The target is glutaredoxin from a flowering plant (Magnoliopsida).

Target sequence: MAMNKAKELVSTNPVVVFSKTSCPFCVKVKQLLNQLGAKYTTVELDTEKDGGEIQSALHEWTGQRTVPNVFIGGNHIGGCDKTTGMHQEGKLVPLLADAGAVASASASA

Starting minibinder: GPSSYYPYRLVVHDKDNPNNYVEMPFKTRRAVIRQIEGILDHIKNGEYGPHYLYYKGKRIRFNTEEEALEVLKELQ

Structure prediction before any mutation:
């Protein structure tokens, strides 16, 4: 059930951040997404009844045990280091726009 | 070191990339205690790199549950 729940969340939301409320790096990723104006869904595994099962399913599915565990447009991005790295390379905003999480840059300026 | 307005500062490094870190200032000892207690499970599971607590001109490194508990005892 936890695997299906994780996959459904990822497939039905433009951005999913699997997170814990106490996690400093989760805060850092959320701050970046907020700065970019991104719509995202947060799943706080430390407050979810089945959070441990979800975290184990994510590990089995993606190979990543840790939070933050970020998905954009149904694709596994990774943790804080990979997400911020993608932004530094200029790749994060286009990915968010393709997923419908931010407004596309207007070509009609 | 920490300012008189924020006498405590906690720095947490990424496990795999030490140049990726978060700095958290705190006004009170109690707030620092709550933050460290909130991440004890992550520390126990080895999910973070080294932690540094700055207060009273000290720089205290901790990375294991035992070390974190010693820091919590000192903050009491």
């Amino acid at each position: 059930m936890a695997m299906n729940k994780a996959k459904e969340l990822v497939s039905t939301n433009p951005v999913v951040v699997f997170s814990k409320t106490s996690c400093p790096f989760c805060v850092k990723v959320k701050q970046l997404l907020n700065q970019l104006g991104a719509k995202y869904t947060t799943v706080e595994l430390d407050t979810e009844k089945d959070g441990g099962e979800i975290q184990s399913a994510l590990h089995e599915w993606t190979g990543q045990r840790t939070v933050p565990n970020v998905f954009i447009g149904g694709n596994h991005i990774g943790g804080c280091d990979k997400t911020t790295g993608m932004h530094q390379e200029g790749k994060l905003v286009p990915l968010l726009a393709d997923a419908g999480a931010v407004a596309s840059a207007s070509a009609s300026a | 070191g920490p300012s008189s307005y924020y006498p405590y500062r906690l720095v947490v490094h990424d496990k795999d990339n030490p140049n990726n870190y978060v700095e958290m200032p705190f006004k009170t000892r109690r707030a620092v205690i709550r933050q460290i207690e909130g991440i004890l499970d992550h520390i126990k599971n080895g999910e973070y790199g080294p932690h540094y607590l700055y207060y009273k001109g000290k720089r205290i490194r901790f990375n294991t549950e035992e070390e974190a508990l010693e820091v919590l005892k000192e903050l009491q």

All structures and binding outcomes described here are computed, and none has been measured.

The first step applies Val22Leu/Met24Gln/Tyr48Ala to the starting binder, and the variant is predicted to bind more weakly. Two mutations lie on the binder's second strand, where one enlarges a hydrophobic side chain and the other introduces a polar amide; the third strips an aromatic ring from a loop. Neither sequence can be placed reliably on the target, so contacts cannot explain the difference. The starting design remains the current lead.

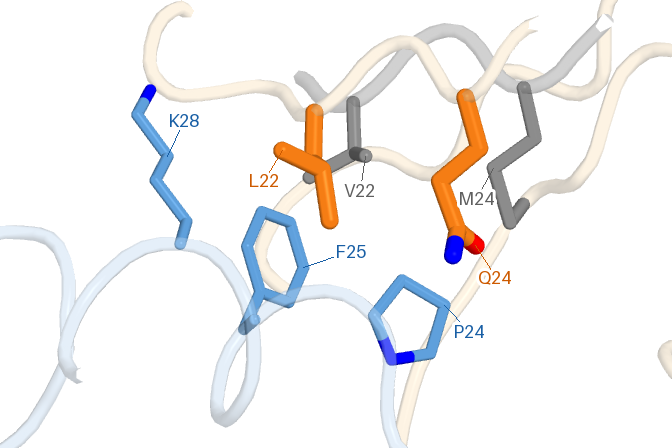
Val22Leu/Met24Gln with target Pro24, Phe25 and Lys28, showing old side chains in gray, new ones in orange and target residues in blue. Only one of the repeated predictions is pictured each time, with dashes for its possible hydrogen bonds; a bond that most other predictions lack is treated as absent in the text.

With Asn17His/Gln35Ser in step two, predicted binding is reduced. A loop amide becomes an imidazole, and a side chain on the binder's first helix shortens to a small alcohol. The binding mode is uncertain both before and after, leaving no structural account of the loss, and the pair is discarded.

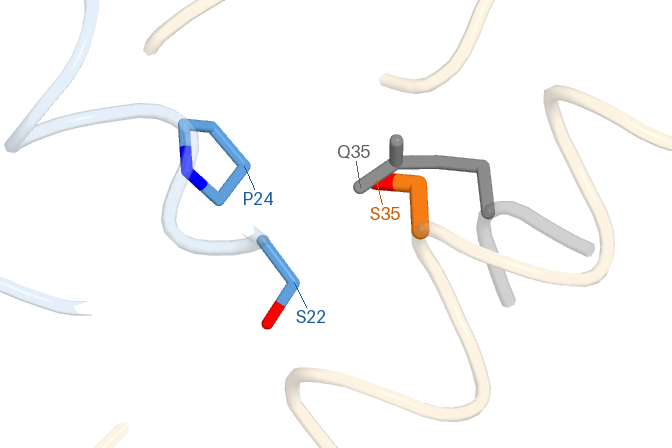
Gln35Ser with target Ser22 and Pro24.

Step three, Val12Ile/Asn20Glu/Val22Trp, is inferior by the score to the starting design. It adds hydrophobic bulk to the binder's first and second strands and a negative charge to the loop between them. The extra surface does not yield a well-defined complex, and the current lead stays as it is.

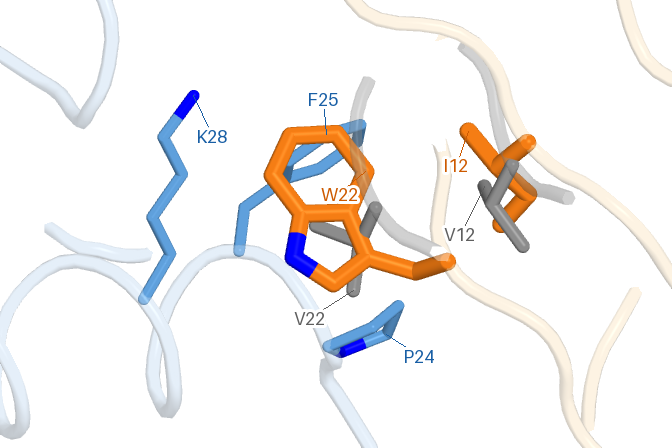
Val12Ile/Val22Trp with target Pro24, Phe25 and Lys28.

Step four introduces Lys15Asn/Gln35Lys/His42Phe, and this design is predicted to bind more tightly. The binder now takes up a definite position on the target. Its new Phe42, on the first helix, rests against target Lys20, Ser22 and Cys23. Binder Lys35, on the same helix, only grazes target Ser22 and Pro24, while binder Asn15, in a loop, makes no lasting contact.

A phenyl ring is easier to bury than an imidazole, whose nitrogens need hydrogen-bond partners, and it suits a cysteine sulfur and the aliphatic stem of a lysine. His42Phe is therefore the likeliest source of the gain, although the step does not separate the three mutations. All three pass into the current lead.

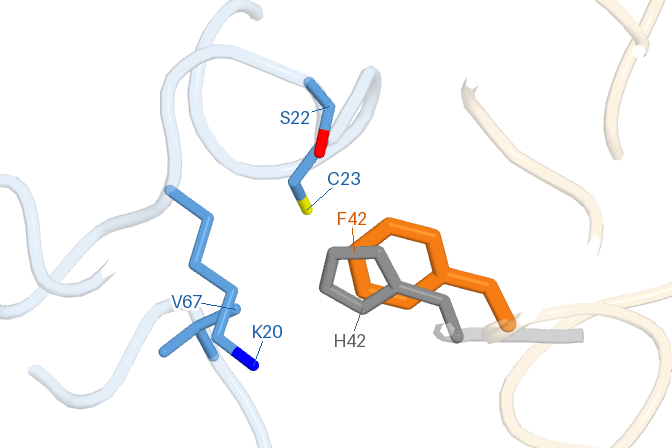
His42Phe with target Lys20, Ser22, Cys23 and Val67.

In step five, Asp14Trp/Tyr48Met reduces predicted binding. In the current lead, both of these binder loop residues lie against target Phe25, and binder Asp14 also sits near the like charge of target Asp81. Removing that repulsion might be expected to help, yet the variant loses its defined placement. The bulky indole may not fit where the aspartate does, or a flexible methionine may be a poor substitute for a ring beside the target's phenylalanine. Neither mutation is kept.

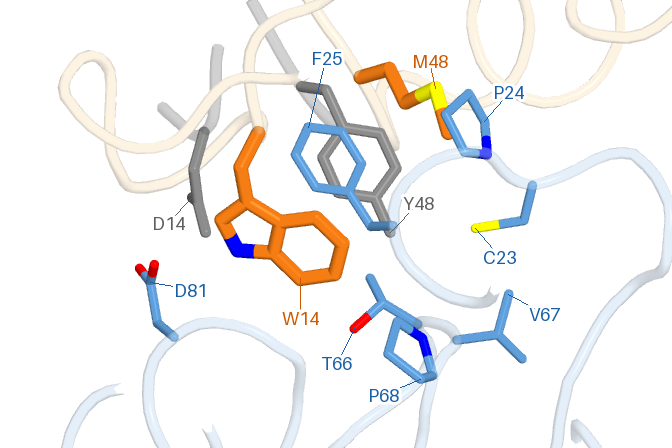
Asp14Trp/Tyr48Met with target residues including Pro24, Phe25, Thr66 and Asp81.

The variant of step six, Asn20His/Gly38Ser/Tyr48Ile, is predicted to bind more weakly than the current lead. Beforehand, binder Asn20 hydrogen-bonds from its loop to target Lys28, binder Gly38 on the first helix skims target Ser22, and binder Tyr48 meets target Phe25. Afterwards the complex is too uncertain to interpret. Alanine, methionine and isoleucine at binder position 48 have now each appeared in a rejected design. This suggests a preference for the aromatic ring, though other mutations accompany each replacement.

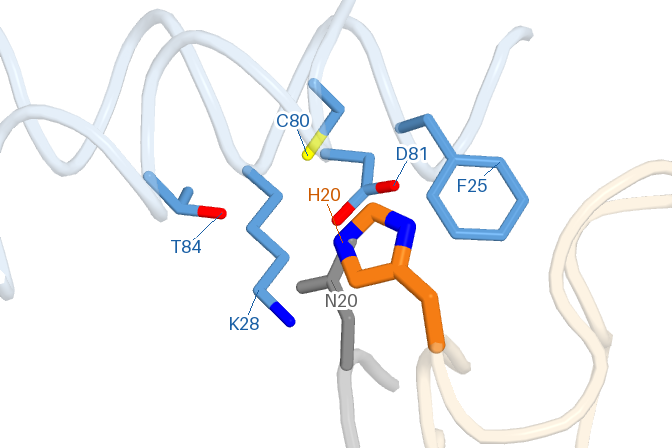
Asn20His with target Phe25, Lys28, Cys80, Asp81 and Thr84.

Step seven makes Gly38Glu/His51Ile, and predicted binding is greatly improved. The contacts do not account for so large a change. Binder Glu38 only brushes target Ser22, as the glycine does, and binder position 51, on the third strand, has no persistent contact with either side chain.

One possibility is that the binder's own fold benefits. Glutamate favors a helix much more than glycine does, and the β-branched isoleucine is well suited to a strand, so either could steady the framework that presents the contact residues. Both mutations join the current lead, with their separate contributions unknown.

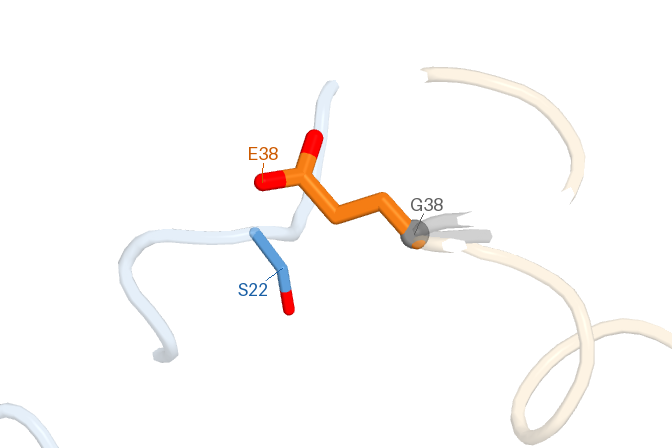
Gly38Glu with target Ser22.

Tyr21Lys/Lys35Gln/Phe42Asn, in step eight, is far inferior by the score. In the current lead, binder Tyr21 on the second strand forms a backbone hydrogen bond to target Lys28, and binder Lys35 has a glancing contact with target Ser22. The variant has no dependable binding mode. Exchanging binder Phe42 for a small amide plausibly forfeits the packing against target Lys20, Ser22 and Cys23, and a new positive charge near target Lys28 could add to the cost. The set is dropped.

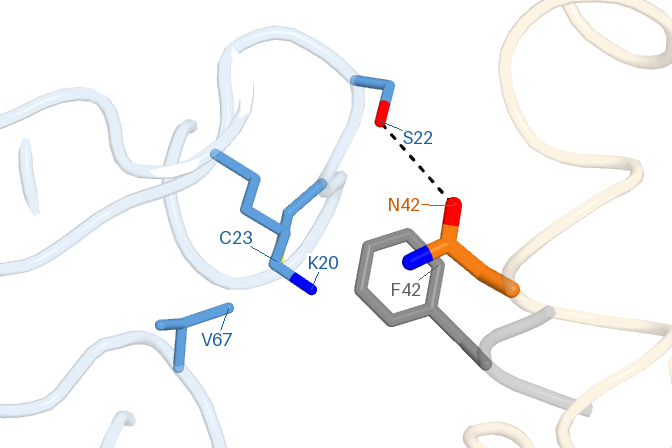
Phe42Asn with target Lys20, Ser22, Cys23 and Val67.

Step nine tests Val22Ala/Glu38Leu/Phe42Tyr, which is predicted to bind much more weakly. Binder Val22 ordinarily nestles among target Pro24, Phe25 and Lys28, and alanine would fill less of that space. Tyrosine keeps the ring at binder position 42 but adds a hydroxyl that needs both room and a polar partner, while leucine removes a charge at the rim, near target Ser22. The complex becomes ill-defined, so the loss cannot be apportioned, and the current lead stands.

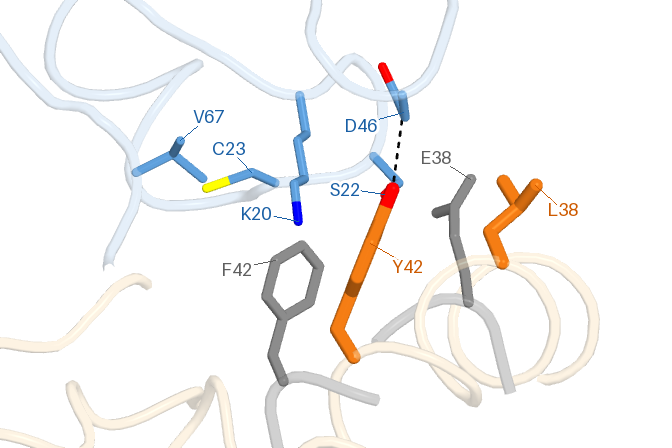
Glu38Leu/Phe42Tyr with target Lys20, Ser22, Cys23, Asp46 and Val67.

After Asn17Arg/Glu47Ser in step ten, predicted binding is sharply reduced. Both binder residues are in loops: Asn17 lies against target Asp81 and hydrogen-bonds to it, and Glu47 leans on target Thr66. An arginine could in principle pair with the aspartate, but no reliable complex emerges. Its side chain may be too long for a site that a short amide reaches, or the serine may be too short to replace the glutamate. Neither is carried forward.

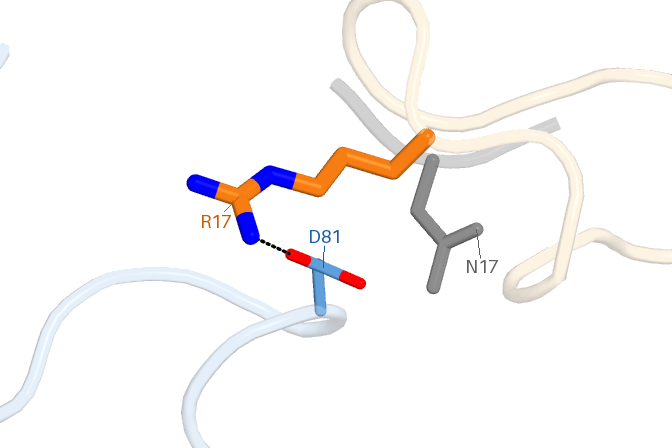
Asn17Arg with target Asp81.

Step eleven combines Tyr21Gln/Glu38Asn/Gly46Lys and proves markedly inferior by the score. The original binder residues supply, respectively, a backbone hydrogen bond to target Lys28 and light contacts with target Ser22 and Arg65. With the variant's placement unresolved, the causes can only be inferred. Asparagine is a poorer helix former than glutamate, and lysine at binder position 46 would both restrict a glycine-containing loop and bring a like charge toward target Arg65. The current lead is retained.

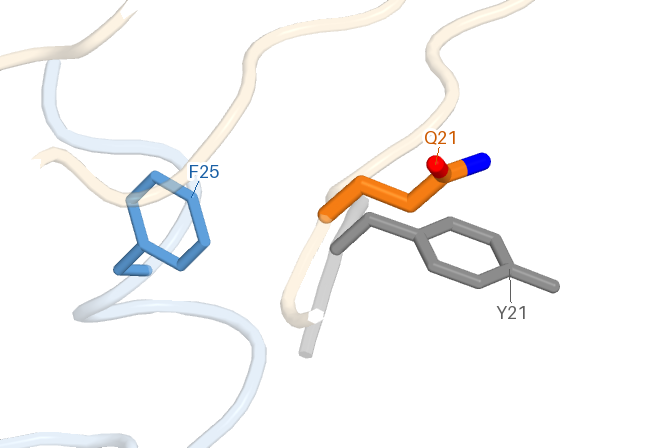
Tyr21Gln with target Phe25.

In step twelve, the Val22Met/Phe42Tyr variant is predicted to bind far more weakly. It alters both the binder valine that meets target Pro24, Phe25 and Lys28 and the ring that covers target Lys20, Ser22 and Cys23, and it no longer docks in a definite way. Phe42Tyr has now accompanied two large losses, which casts suspicion on the hydroxyl. Both designs also replace binder Val22, however, so a strict need for valine's compact shape would explain them equally well. The pair is rejected.

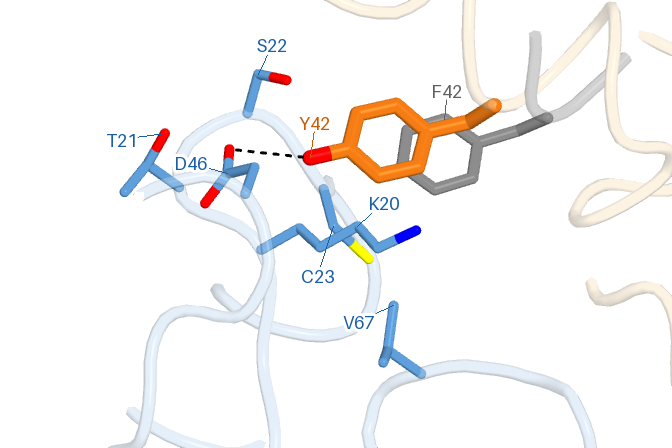
Phe42Tyr with target Lys20, Thr21, Ser22, Cys23, Asp46 and Val67.

Step thirteen brings Asn20Lys/Tyr21Gln, and predicted binding is greatly reduced. In the current lead, both binder residues hydrogen-bond to target Lys28; the variant gives no trustworthy arrangement. Lysine cannot accept a hydrogen bond through its charged side chain and would repel target Lys28, making it a reasonable suspect. The bond from binder position 21 uses the backbone and should depend less on the side chain, though the glutamine may also contribute. Both mutations are set aside.

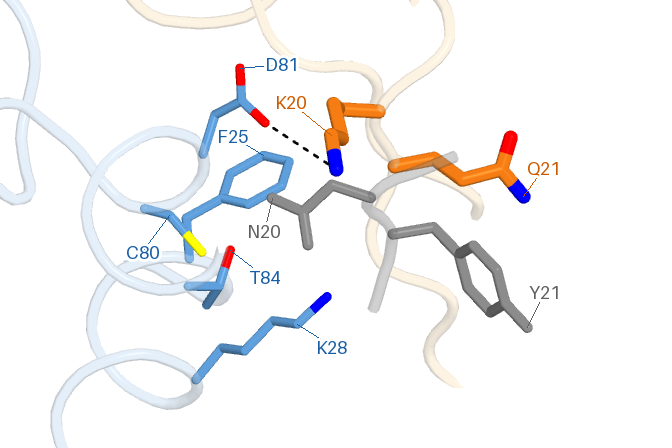
Asn20Lys/Tyr21Gln with target Phe25, Lys28, Cys80, Asp81 and Thr84.

Asn15Lys/Glu65Tyr, in step fourteen, is superior by the score. The first mutation restores the binder's original loop lysine, and the second replaces an acid on its second helix. Neither position holds a stable contact with the target before or after, so the interface offers no direct explanation. The result does show that the asparagine acquired in step four is dispensable in this setting. This design becomes the current lead.

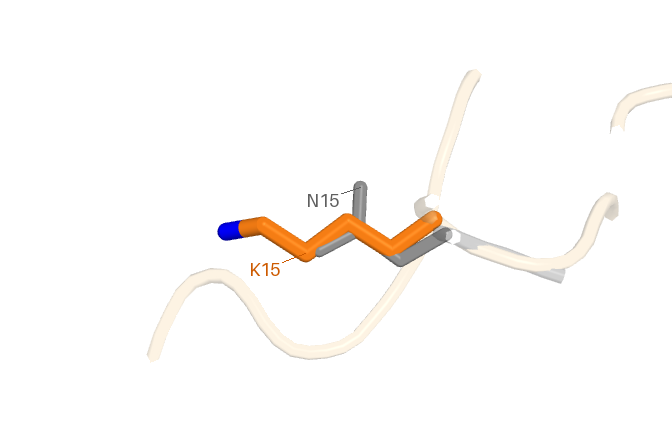
Asn15Lys, with no target residue near enough to be drawn.

With Phe42Val/Asn45Ser/Tyr48Ala in step fifteen, the binder is predicted to bind much more weakly. It gives up the ring that lies on target Lys20, Ser22 and Cys23 and the ring that meets target Phe25. Binder Asn45, on the first helix, normally makes a backbone hydrogen bond to target Arg65, which serine could in principle preserve. The loss of aromatic surface is thus the more probable reason that no clear binding mode survives. The current lead is unaltered.

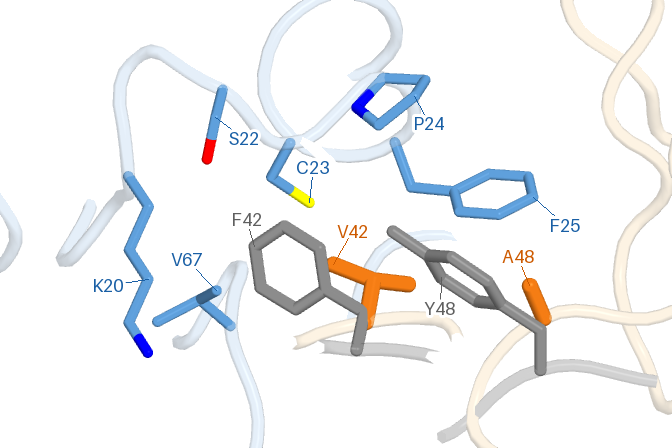
Phe42Val/Tyr48Ala with target Lys20, Ser22, Cys23, Pro24, Phe25 and Val67.

Step sixteen, Asn20Val/Tyr21Ser, leaves predicted binding essentially unchanged. Binder Ser21 keeps the backbone hydrogen bond to target Lys28, so that bond does not require the tyrosine ring. Binder Val20 loses the asparagine's hydrogen bond to the same lysine and settles against target Asp81 instead.

The neighbors adjust as well. Binder Asn17 loses both its hydrogen bond and its packing with target Asp81, binder Asp14 comes to rest against that residue, and binder Asp16 brings a like charge close to it. Binder Glu38 makes fuller contact with target Ser22. Gains and losses appear to cancel, and the mutations are not adopted.

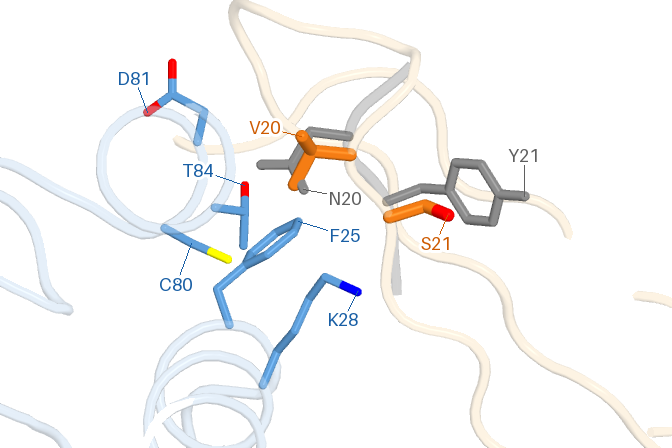
Asn20Val/Tyr21Ser with target Phe25, Lys28, Cys80, Asp81 and Thr84.

The best design overall is that of step fourteen, which differs from the start by Gln35Lys/Gly38Glu/His42Phe/His51Ile/Glu65Tyr. It is predicted to bind far more tightly than the starting binder, through an interface modelled with confidence.

Final sequence: GPSSYYPYRLVVHDKDNPNNYVEMPFKTRRAVIRKIEEILDFIKNGEYGPIYLYYKGKRIRFNTYEEALEVLKELQ

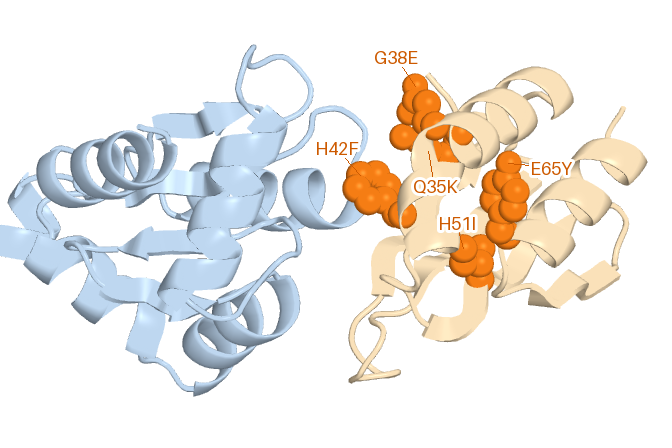
The whole final complex, with the target in pale blue, the binder in pale orange and side chains that differ from the start as orange spheres.

The predictions favor a binder that surrounds the target's stretch from Lys20 to Phe25 with well-fitted, largely nonpolar side chains. The best-supported choices on the binder are phenylalanine at position 42, against target Lys20, Ser22 and Cys23; a compact valine at 22, against target Pro24, Phe25 and Lys28; and tyrosine at 48, against target Phe25. Every design that replaces one of these fares worse, although none is changed alone. Binder Val12 adds packing on target Phe25, and binder Met24 and Ile39 cover target Pro24.

Around this core, the favored design makes polar contacts. Binder Glu47 forms a salt bridge with target Arg65 and rests on target Thr66, while binder Asn17 and Asn20 hydrogen-bond to target Asp81 and Lys28, respectively, bonds that can apparently be traded for other contacts. Binder positions 21 and 45 bond through the backbone, and serine is tolerated at 21 alongside valine at 20. The predictions argue against shrinking the aromatic residues at binder positions 42 and 48, adding a hydroxyl at 42, resizing the valine at 22, or placing positive charges beside target Lys28 and Arg65. They also reward some changes with little or no target contact, notably the pairing of helix-favoring glutamate at binder position 38 with strand-favoring isoleucine at 51, perhaps because these support the binder's own fold.